User: One tyrosine stands out at this site on SaoT, a thioredoxin-like (seleno)protein from Mobilibacterium timonense: it is the only aromatic residue in a patch rich in charged and polar side chains. I have an antibody Fv placed against that patch, and I want to learn which changes suit it.
Target sequence: MKHPSIEFITACACCVTYAEMVKEMAGDFPEVETRVYVAGEDMDYIPKYGAVTESTMIINESEVVKEFSKSGIREAFRHAIETA
Starting heavy and light chains: VH: EVQLVESGGGLVRPGRSLRLSCTVSGFSLRFTGMSWVRQAPGKGLEWISFIATKSNGETKEYAASVKGRFTISRDDSKNIAYLQMNSLKTEDTAVYYCTRTRQRISGINRTYLMDVWGQGTTVTVSS VL: DIQMTQSPSSLSASVGDRVTITCRTSQDISKYLAWYQQKPGKAPKLLIFDASTLHTGVPSRFSGSGSGTVFTLTISSLQPEDFAAYYCQQYNSFPWTFGQGTRLEIK

The two are predicted to dock like this:
Amino acid sequence: MKHPSIEFITACACCVTYAEMVKEMAGDFPEVETRVYVAGEDMDYIPKYGAVTESTMIINESEVVKEFSKSGIREAFRHAIETA
Amino acid sequence: EVQLVESGGGLVRPGRSLRLSCTVSGFSLRFTGMSWVRQAPGKGLEWISFIATKSNGETKEYAASVKGRFTISRDDSKNIAYLQMNSLKTEDTAVYYCTRTRQRISGINRTYLMDVWGQGTTVTVSS
Amino acid sequence: DIQMTQSPSSLSASVGDRVTITCRTSQDISKYLAWYQQKPGKAPKLLIFDASTLHTGVPSRFSGSGSGTVFTLTISSLQPEDFAAYYCQQYNSFPWTFGQGTRLEIK
Repeated sequence: MKHPSIEFITACACCVTYAEMVKEMAGDFPEVETRVYVAGEDMDYIPKYGAVTESTMIINESEVVKEFSKSGIREAFRHAIETA
Repeated sequence: EVQLVESGGGLVRPGRSLRLSCTVSGFSLRFTGMSWVRQAPGKGLEWISFIATKSNGETKEYAASVKGRFTISRDDSKNIAYLQMNSLKTEDTAVYYCTRTRQRISGINRTYLMDVWGQGTTVTVSS
Repeated sequence: DIQMTQSPSSLSASVGDRVTITCRTSQDISKYLAWYQQKPGKAPKLLIFDASTLHTGVPSRFSGSGSGTVFTLTISSLQPEDFAAYYCQQYNSFPWTFGQGTRLEIK
């Protein structure tokens, strides 16, 4: 079984709240490896995913999500576990 | 448990229309693409349509055999994907499967994988 | 469109046999090839993707190899439950296409 993961790339100040929700949600799902990047500061995601122009959440290094809500983020963590 | 259940198949006359539904459970449709694949009696598999997620622009693709007649769509809030089939022909007679079509990313490359399939619904187009 | 040709179209084999099915493509598809199993009256199941990666839950007796234009699916020790049709499928470019299928019968 692959280790489930959530990566969130913050591309604008307006999405800082969603990045914080992802960090908080990681506590509820400790089996999910979680990382938050800030575009323009953390460049480590570029070899994996390319440059981004908007805030982007990536589930299990595969699915991409660009619409955010607290409930949607929780669903993403559940999806990561299901599809790892 | 991940499940996809197709519905809406039946017997119709040529020239008529039919809408298929694919209801998913055990996962949220909003995170994945979806495809339709059909199989005529005694024949092999034929991919016919794909729809991407809203996050990926909800782009749609069709096989030449159905382009202009079939329309794929999705309602993520209901966890249902649809295939609207217009101007049906006898050669459209087949079992129609919906499939979960997950995006895979490797650098700038994007591919898709049909990893879970429904049980199929039968469409028969006959005079 | 990328044409996919499987060989053989059908074969019979005994339990315990090693079976190989070949898929040839009309164009280079890199590694973007999947194998599916379909039992009579059932939906297809994904076995292998990216030419050689086993899908979750698939028995290790299944293996895949190849890249470019020639790919193989191998069952190392045939079991009674492996009676099915097998299809290769490319996902390098739209339209996605399947091979015509290989029917495997158990003697």
How does the antibody hold on?

Expert: Through the heavy chain, numbered here sequentially. In CDR-H1, heavy Arg30 forms a salt bridge with target Glu75, and heavy Phe31 packs against target Ile59, Val65, Glu75, Ala76 and His79. In CDR-H2, heavy Lys54 lies against target Glu67, while heavy Ser55 contacts Val65 and Lys66 and hydrogen-bonds to Glu67 and the backbone of Lys66. In CDR-H3, heavy Arg102 pairs with target Glu63 and reaches Thr83, and heavy Ile105 rests on the tyrosine, Tyr49, and on Ser62. Treat every structure and binding effect here as a computed prediction, not a measurement. This design is the first parent.

User: The first step combines heavy R30Y + F31Y + R100M + I105T. What happens?

Expert: The swaps replace the Glu75 salt bridge, the broad Phe31 packing, a light Arg100 contact with Thr83, and the Ile105 packing on Tyr49 and Ser62. The combination is a much poorer predicted binder, so the parent stays. The model no longer settles on a reliable docked arrangement. Losing the charge pair and greasy surface together may be why, but the swaps can't be separated.

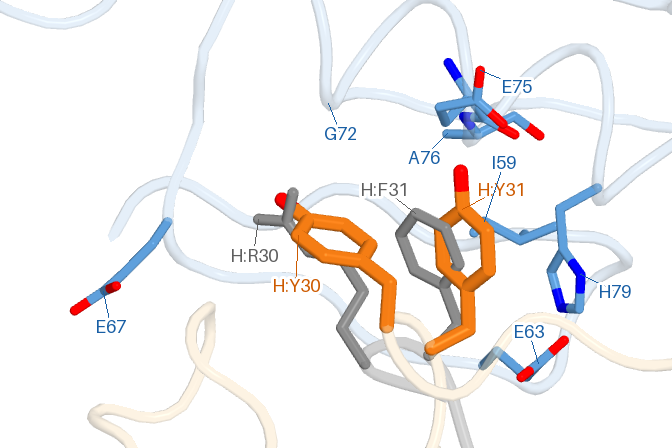
Close-up of heavy R30Y and F31Y near target Ile59, Glu63, Glu67, Gly72, Glu75, Ala76 and His79, with the old side chains gray, the new ones orange and the target's residues blue. Here and below, any dashes link polar atoms that lie close in one sampled model; the discussion ignores those that don't recur across predictions.

User: What about a single swap in CDR-H3, heavy R104P?

Expert: In the parent, heavy Arg104 only grazes target Ser62. Even so, the swap is predicted to be strongly deleterious and is dropped. No dependable placement remains for Pro104. So slight a contact doesn't explain so large a loss; proline's stiffness may disturb the loop, but that is an inference.

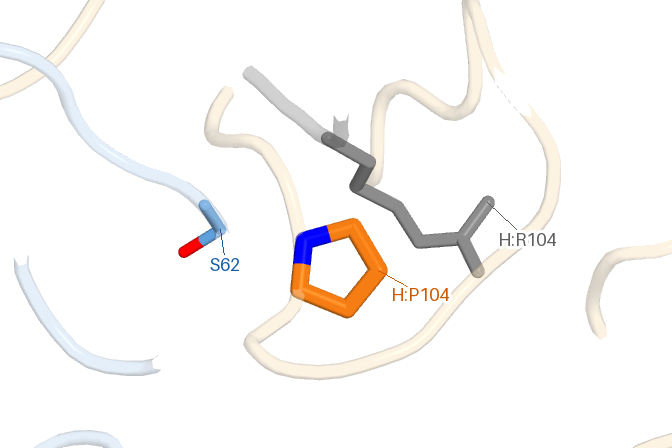
Heavy R104P laid onto the parent's pose, beside target Ser62.

User: Next, heavy F31H + K54Y. What do those two positions do, and how does the pair fare?

Expert: Heavy Phe31 fills the patch formed by target Ile59, Val65, Glu75, Ala76 and His79, while heavy Lys54 lies against the acidic Glu67. With both replaced, the antibody is predicted to bind much worse, and the parent is kept. Neither new side chain has a trustworthy position. Histidine is more polar than phenylalanine, and tyrosine lacks lysine's charge; either could contribute.

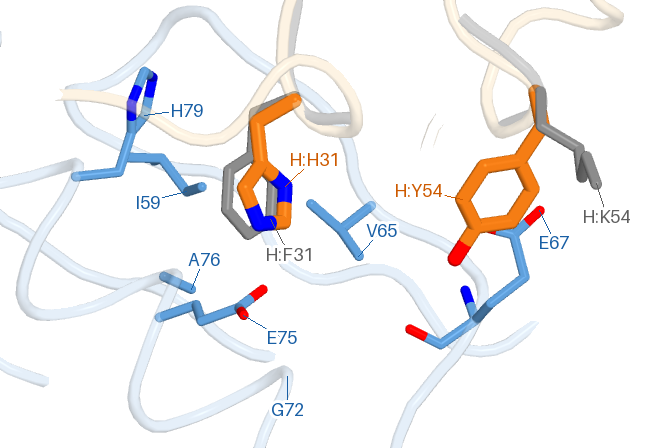
Heavy F31H and K54Y laid onto the parent's pose, with target Ile59, Val65, Glu67, Gly72, Glu75, Ala76 and His79.

User: Now heavy R102M alone. Does that arginine matter?

Expert: It forms a salt bridge with target Glu63, packs on Glu63 and Thr83, and hydrogen-bonds to the backbone of Thr83. The methionine version is a poorer predicted binder, a plain loss rather than a large one, so the parent is unchanged. The new contacts can't be read with confidence. A likely reason is that uncharged methionine cannot pair with Glu63.

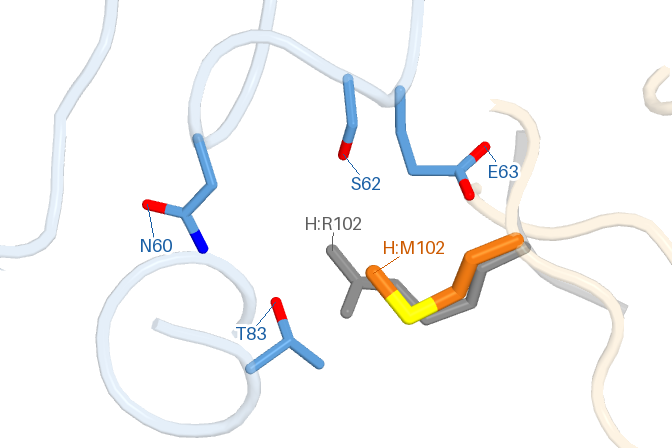
Close-up of heavy R102M with target Asn60, Ser62, Glu63 and Thr83.

User: Then heavy I105F, at the residue facing the tyrosine?

Expert: The old isoleucine packs on target Tyr49 and Ser62. Phenylalanine here is predicted to be highly beneficial, and I105F is carried forward in the new parent. Heavy Phe105 keeps both contacts and adds Ile58 and Val64. Its larger, aromatic side chain probably suits a surface made of a tyrosine and aliphatic neighbors.

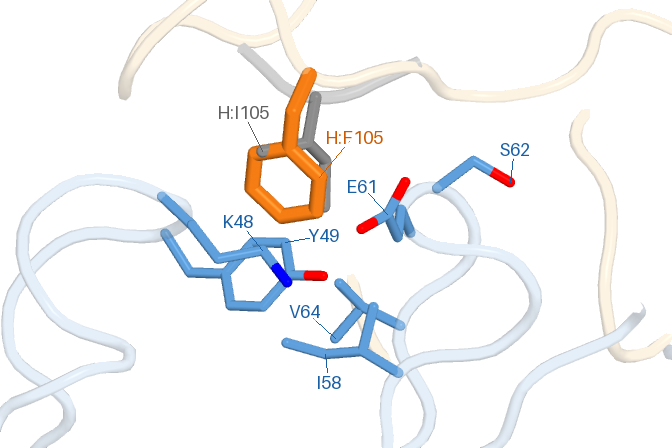
Close-up of heavy I105F with target Lys48, Tyr49, Ile58, Glu61, Ser62 and Val64.

User: From that parent, take heavy G26E + S28Q + R102H + F105L.

Expert: Gly26 lightly touches target Glu82, and Ser28 lightly touches Glu75. Arg102 pairs with Glu63 and hydrogen-bonds to Ser62 and the backbone of Thr83; Phe105 covers Tyr49, Ile58, Ser62 and Val64. Together, the swaps make a much poorer predicted binder, and none is kept. The modelled interface loses its definition. Glutamate at 26 puts a negative charge near Glu82, and leucine gives up the aromatic ring at 105, but the blame can't be divided.

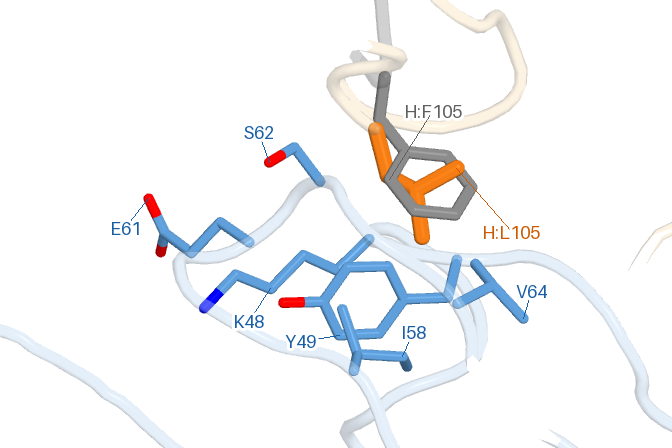
Close-up of heavy F105L with target Lys48, Tyr49, Ile58, Glu61, Ser62 and Val64.

User: Can a polar residue work there? The step is heavy F27G + F105Q.

Expert: Before the change, Phe27 brushes target His79 and Glu82, while Phe105 packs on Tyr49, Ile58, Ser62 and Val64. The pair is predicted to bind much worse, so the parent stands. Gln105 still packs on Tyr49, Ser62 and Val64; its backbone hydrogen-bonds with Glu61's backbone, and its side chain with Ser62's backbone. Phe31 and Thr32 gain packing on Glu63, and Ser55 gains a hydrogen bond to Val64's backbone. However, Gly27 has no steady contact, and Gln103 loses its hydrogen bond to Ser62's backbone. The lost aromatic surface may outweigh the new polar contacts, though the contact list alone doesn't settle it.

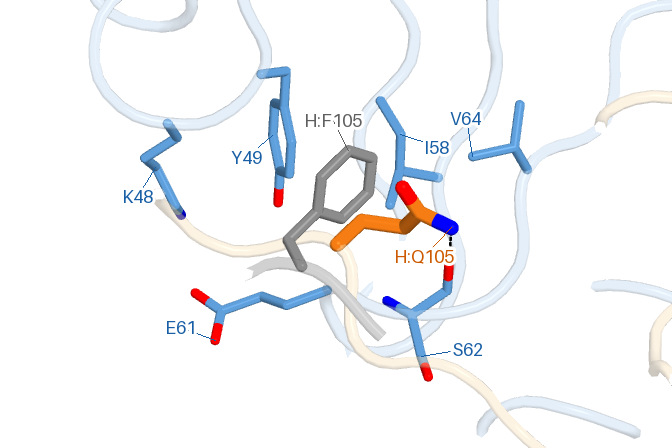
Close-up of heavy F105Q with target Lys48, Tyr49, Ile58, Glu61, Ser62 and Val64.

User: What does heavy N109I do?

Expert: Asn109 has no steady contact with the target. The swap is predicted to be neutral, so the parent is retained. Ile109 makes no steady contact either, which fits the lack of effect.

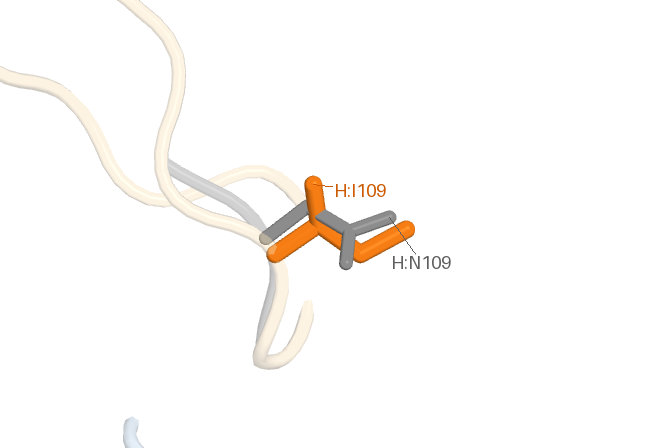
Close-up of heavy N109I, where no target residue is close enough to be drawn.

User: And heavy G33S + R104L?

Expert: Gly33 has no steady target contact, and Arg104 only skims Ser62. The combination is predicted to be strongly deleterious and is not adopted. Yet Leu104 packs on Ser62, Phe27 packs on His79, and Phe105 gains a backbone-to-backbone hydrogen bond with Glu61. Against that, Gln103 loses its hydrogen bond to Ser62's backbone. These mixed changes don't explain the size of the loss, and the two swaps remain unseparated.

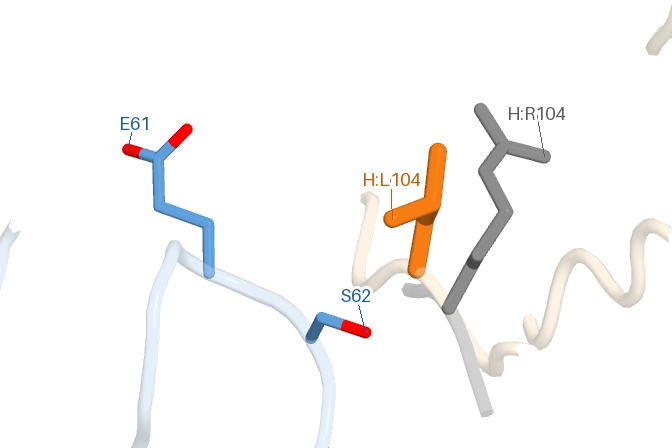
Close-up of heavy R104L with target Glu61 and Ser62.

User: Now heavy T32V + I108L, two modest changes in size.

Expert: Thr32 lightly touches target Glu63 and His79, and Ile108 packs on Gly50. With both swaps, the design is a better predicted binder, and both enter the new parent. Val32 keeps the same light contacts, while Leu108 now packs on Tyr49. More nonpolar contact with the tyrosine may help, but this step doesn't isolate either swap.

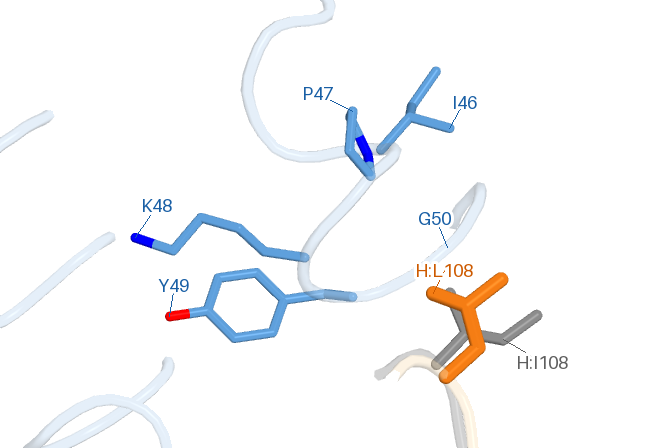
Close-up of heavy I108L with target Ile46, Pro47, Lys48, Tyr49 and Gly50.

User: The next step is heavy F27Y + L29F + R102P + N109I. Doesn't it remove the arginine again?

Expert: Yes: Arg102's salt bridge with Glu63 goes, along with its packing on Thr83 and its hydrogen bonds to Ser62 and Thr83. Phe27 only brushes His79 and Glu82, and Leu29 and Asn109 lack steady contacts. Still, the group is predicted to be beneficial, and all four swaps join the parent. Tyr27 packs on His79, as does Ser28, and Gln103 gains a backbone hydrogen bond to Glu63. Pro102 just touches Glu63; Phe29 and Ile109 have no steady contact. The new contacts may make up for the lost charge pair, but the group doesn't show which swap helps.

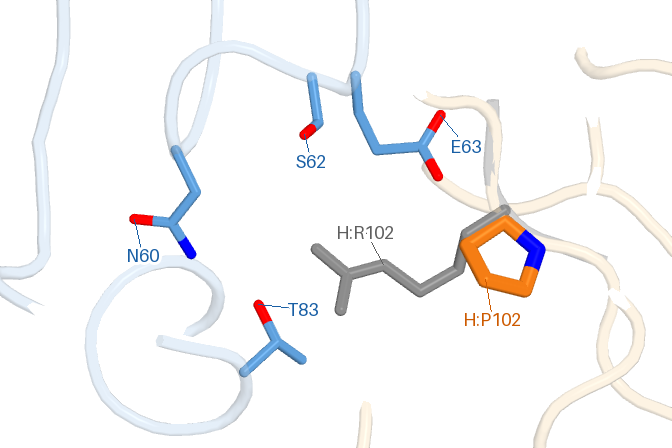
Close-up of heavy R102P with target Asn60, Ser62, Glu63 and Thr83.

User: What if CDR-H3 changes at four places: heavy R100K + P102Y + F105R + R110Q?

Expert: Arg100 slightly touches Thr83, Pro102 slightly touches Glu63, and Phe105 packs on Tyr49, Ser62 and Val64. Arg110 sits close to target Lys66, a like charge. This combination is predicted to bind much worse, and the parent remains. No replacement has a well-defined pose. R110Q removes an unfavorable charge, but F105R replaces an aromatic side chain with a charged one, a plausible though unisolated cause.

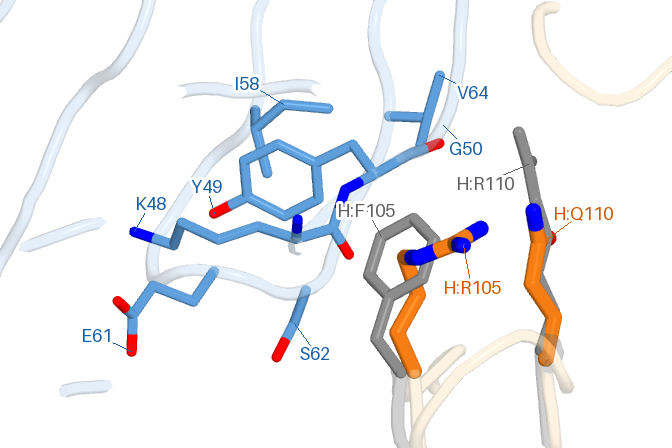
Heavy F105R and R110Q laid onto the parent's pose, with target Lys48, Tyr49, Gly50, Ile58, Glu61, Ser62 and Val64.

User: How about heavy S28T + R104W + L108N with light T56L?

Expert: Ser28 hydrogen-bonds to Glu75 and packs on Glu75 and His79, and Leu108 packs on Tyr49. Heavy Arg104 and light Thr56 have no steady contacts. The four-part swap is a much poorer predicted binder, so nothing carries over. Its contacts can't be assigned reliably. Polar asparagine may suit the Leu108 position less well, but the other changes could matter too.

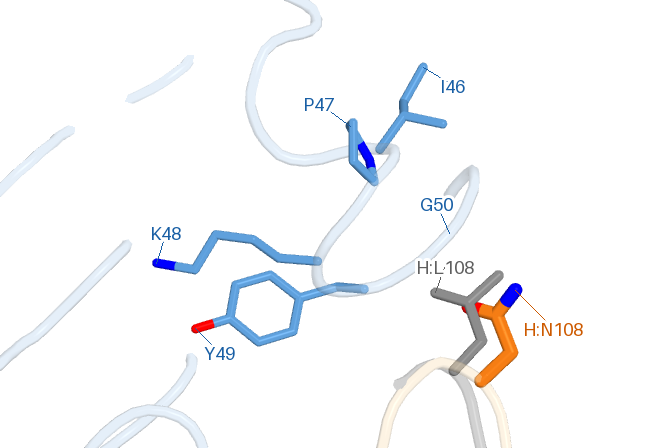
Heavy L108N laid onto the parent's pose, with target Ile46, Pro47, Lys48, Tyr49 and Gly50.

User: Let's test heavy Y27F by itself. It removes only a hydroxyl.

Expert: Tyr27 packs on His79. The swap is predicted to be strongly deleterious, and the parent keeps its tyrosine. Phe27 loses that packing and merely touches Glu82. The polar hydroxyl probably suits this histidine-and-glutamate edge. That isolates a benefit of Tyr27 over phenylalanine in this parent.

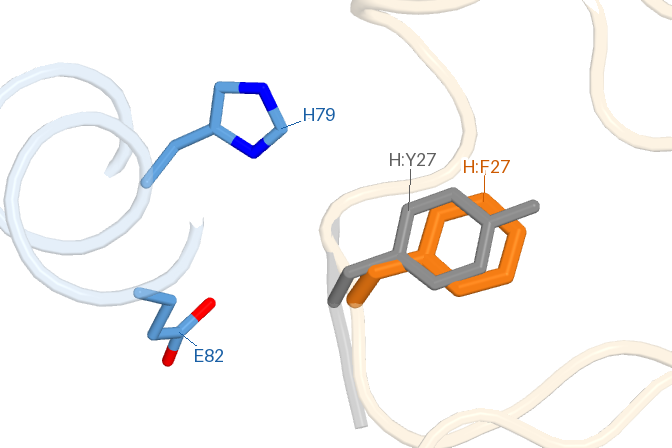
Close-up of heavy Y27F with target His79 and Glu82.

User: And light T56Q?

Expert: Light Thr56 makes no steady contact. Its replacement is predicted to be neutral, leaving the parent in place. Gln56 makes no steady contact either. Heavy Ser28 gains a backbone hydrogen bond to His79, but without a clear change in predicted binding.

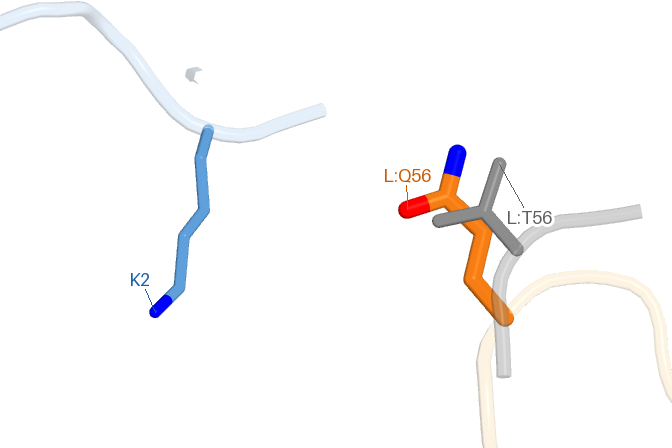
Close-up of light T56Q with target Lys2.

User: Back to the greasy patch: heavy F31L + G107Q?

Expert: Phe31 still packs on Ile59, Val65, Glu75, Ala76 and His79, while Gly107 lightly meets Lys48. Together the swaps make a far poorer predicted binder, and the parent is unchanged. Neither replacement is placed convincingly. Leucine is nonpolar but lacks the aromatic ring, which may matter here; G107Q could also contribute.

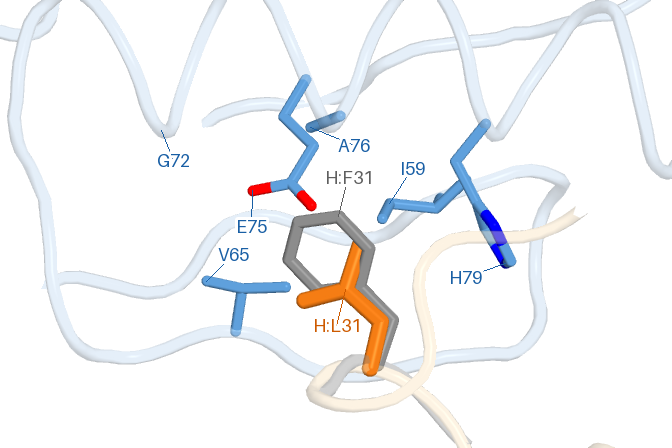
Heavy F31L laid onto the parent's pose, with target Ile59, Val65, Gly72, Glu75, Ala76 and His79.

User: Does leucine fare differently at 105 now, in heavy V32N + F105L?

Expert: Val32 has light contacts with Glu63 and His79; Phe105 packs on Tyr49, Ser62 and Val64. The pair is predicted to bind much worse, so both swaps are rejected. The prediction offers no firm new contacts. Losing the aromatic ring at 105 is a reasonable suspect, but V32N clouds the comparison.

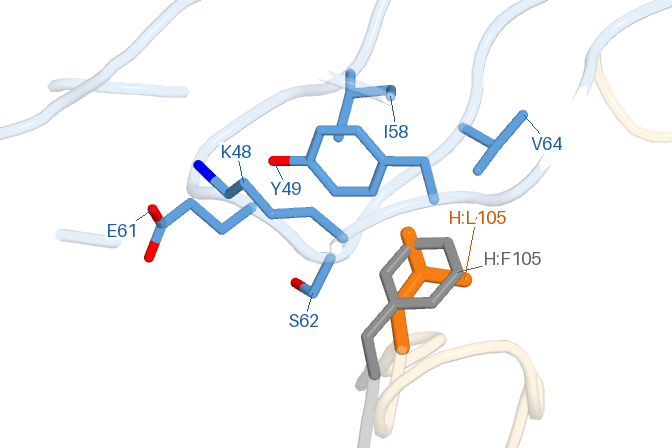
Close-up of heavy F105L with target Lys48, Tyr49, Ile58, Glu61, Ser62 and Val64.

User: What about heavy Q103R on its own?

Expert: Gln103's side chain hydrogen-bonds to Ser62's backbone, and its own backbone hydrogen-bonds to Glu63. The swap is predicted to be strongly deleterious and is left out. Arg103 has no reliable contacts in the model. A larger, charged side chain may not replace neutral glutamine well here.

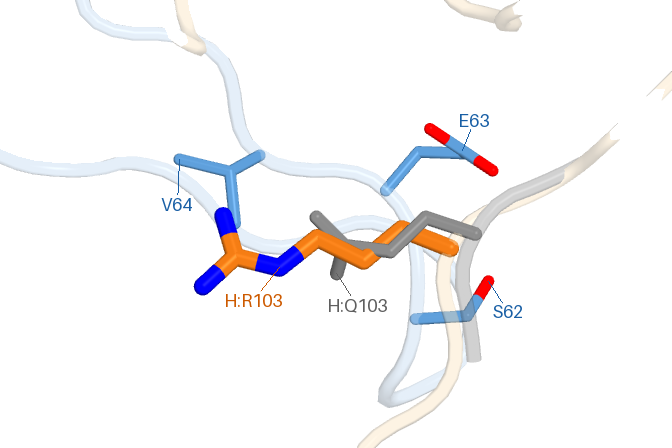
Close-up of heavy Q103R with target Ser62, Glu63 and Val64.

User: Which design is best overall, and what does this target want from a binder?

Expert: The best is the last parent, carrying heavy F27Y + L29F + T32V + R102P + I105F + I108L + N109I. It is a far better predicted binder than the start.
Final heavy and light chains: VH: EVQLVESGGGLVRPGRSLRLSCTVSGYSFRFVGMSWVRQAPGKGLEWISFIATKSNGETKEYAASVKGRFTISRDDSKNIAYLQMNSLKTEDTAVYYCTRTPQRFSGLIRTYLMDVWGQGTTVTVSS VL: DIQMTQSPSSLSASVGDRVTITCRTSQDISKYLAWYQQKPGKAPKLLIFDASTLHTGVPSRFSGSGSGTVFTLTISSLQPEDFAAYYCQQYNSFPWTFGQGTRLEIK

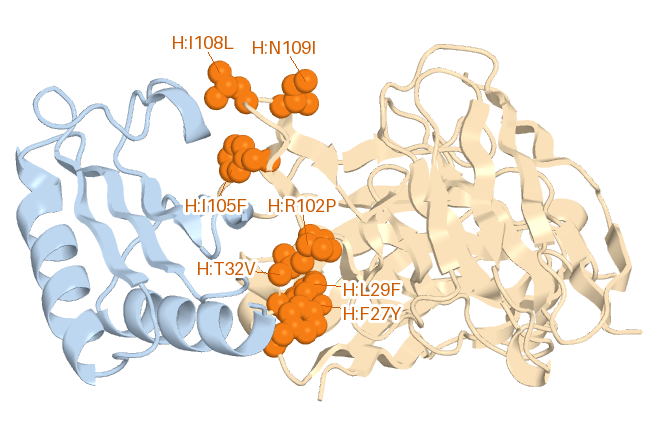
The whole final complex, with the target pale blue, the binder pale orange and the side chains that differ from the start shown as orange spheres.

The predictions favor an aromatic residue at heavy 105, facing target Tyr49: phenylalanine clearly beats isoleucine when tested alone. Threonine, leucine, glutamine and arginine appear only in losing combinations, so their individual costs are uncertain. Leucine at 108 also packs on Tyr49 and belongs to a favorable pair.

In CDR-H1, keep Phe31 against the mixed patch around Ile59, Val65 and Ala76. Tyrosine, histidine and leucine all sit in losing combinations. Tyrosine at 27 is better supported, since reverting it alone is costly. Arg30 offers a fitting positive charge to Glu75, though its value is not isolated.

Preserve the polar contacts too: Gln103 with Ser62 and Glu63, and Ser55 with Lys66 and Glu67. Q103R alone is strongly unfavorable; Ser55 is never varied. Keep Arg104 as well, since proline alone is costly there, even though its contacts don't explain why.

Heavy 102 depends on its surroundings: methionine alone loses to arginine, yet proline is accepted within a favorable group. Avoid treating that salt bridge as indispensable, or a longer contact list as proof of better binding. Heavy 109 and light 56 tolerate the single swaps tried. Arg110 near Lys66 remains a possible charge clash, but removing it has not been tested alone.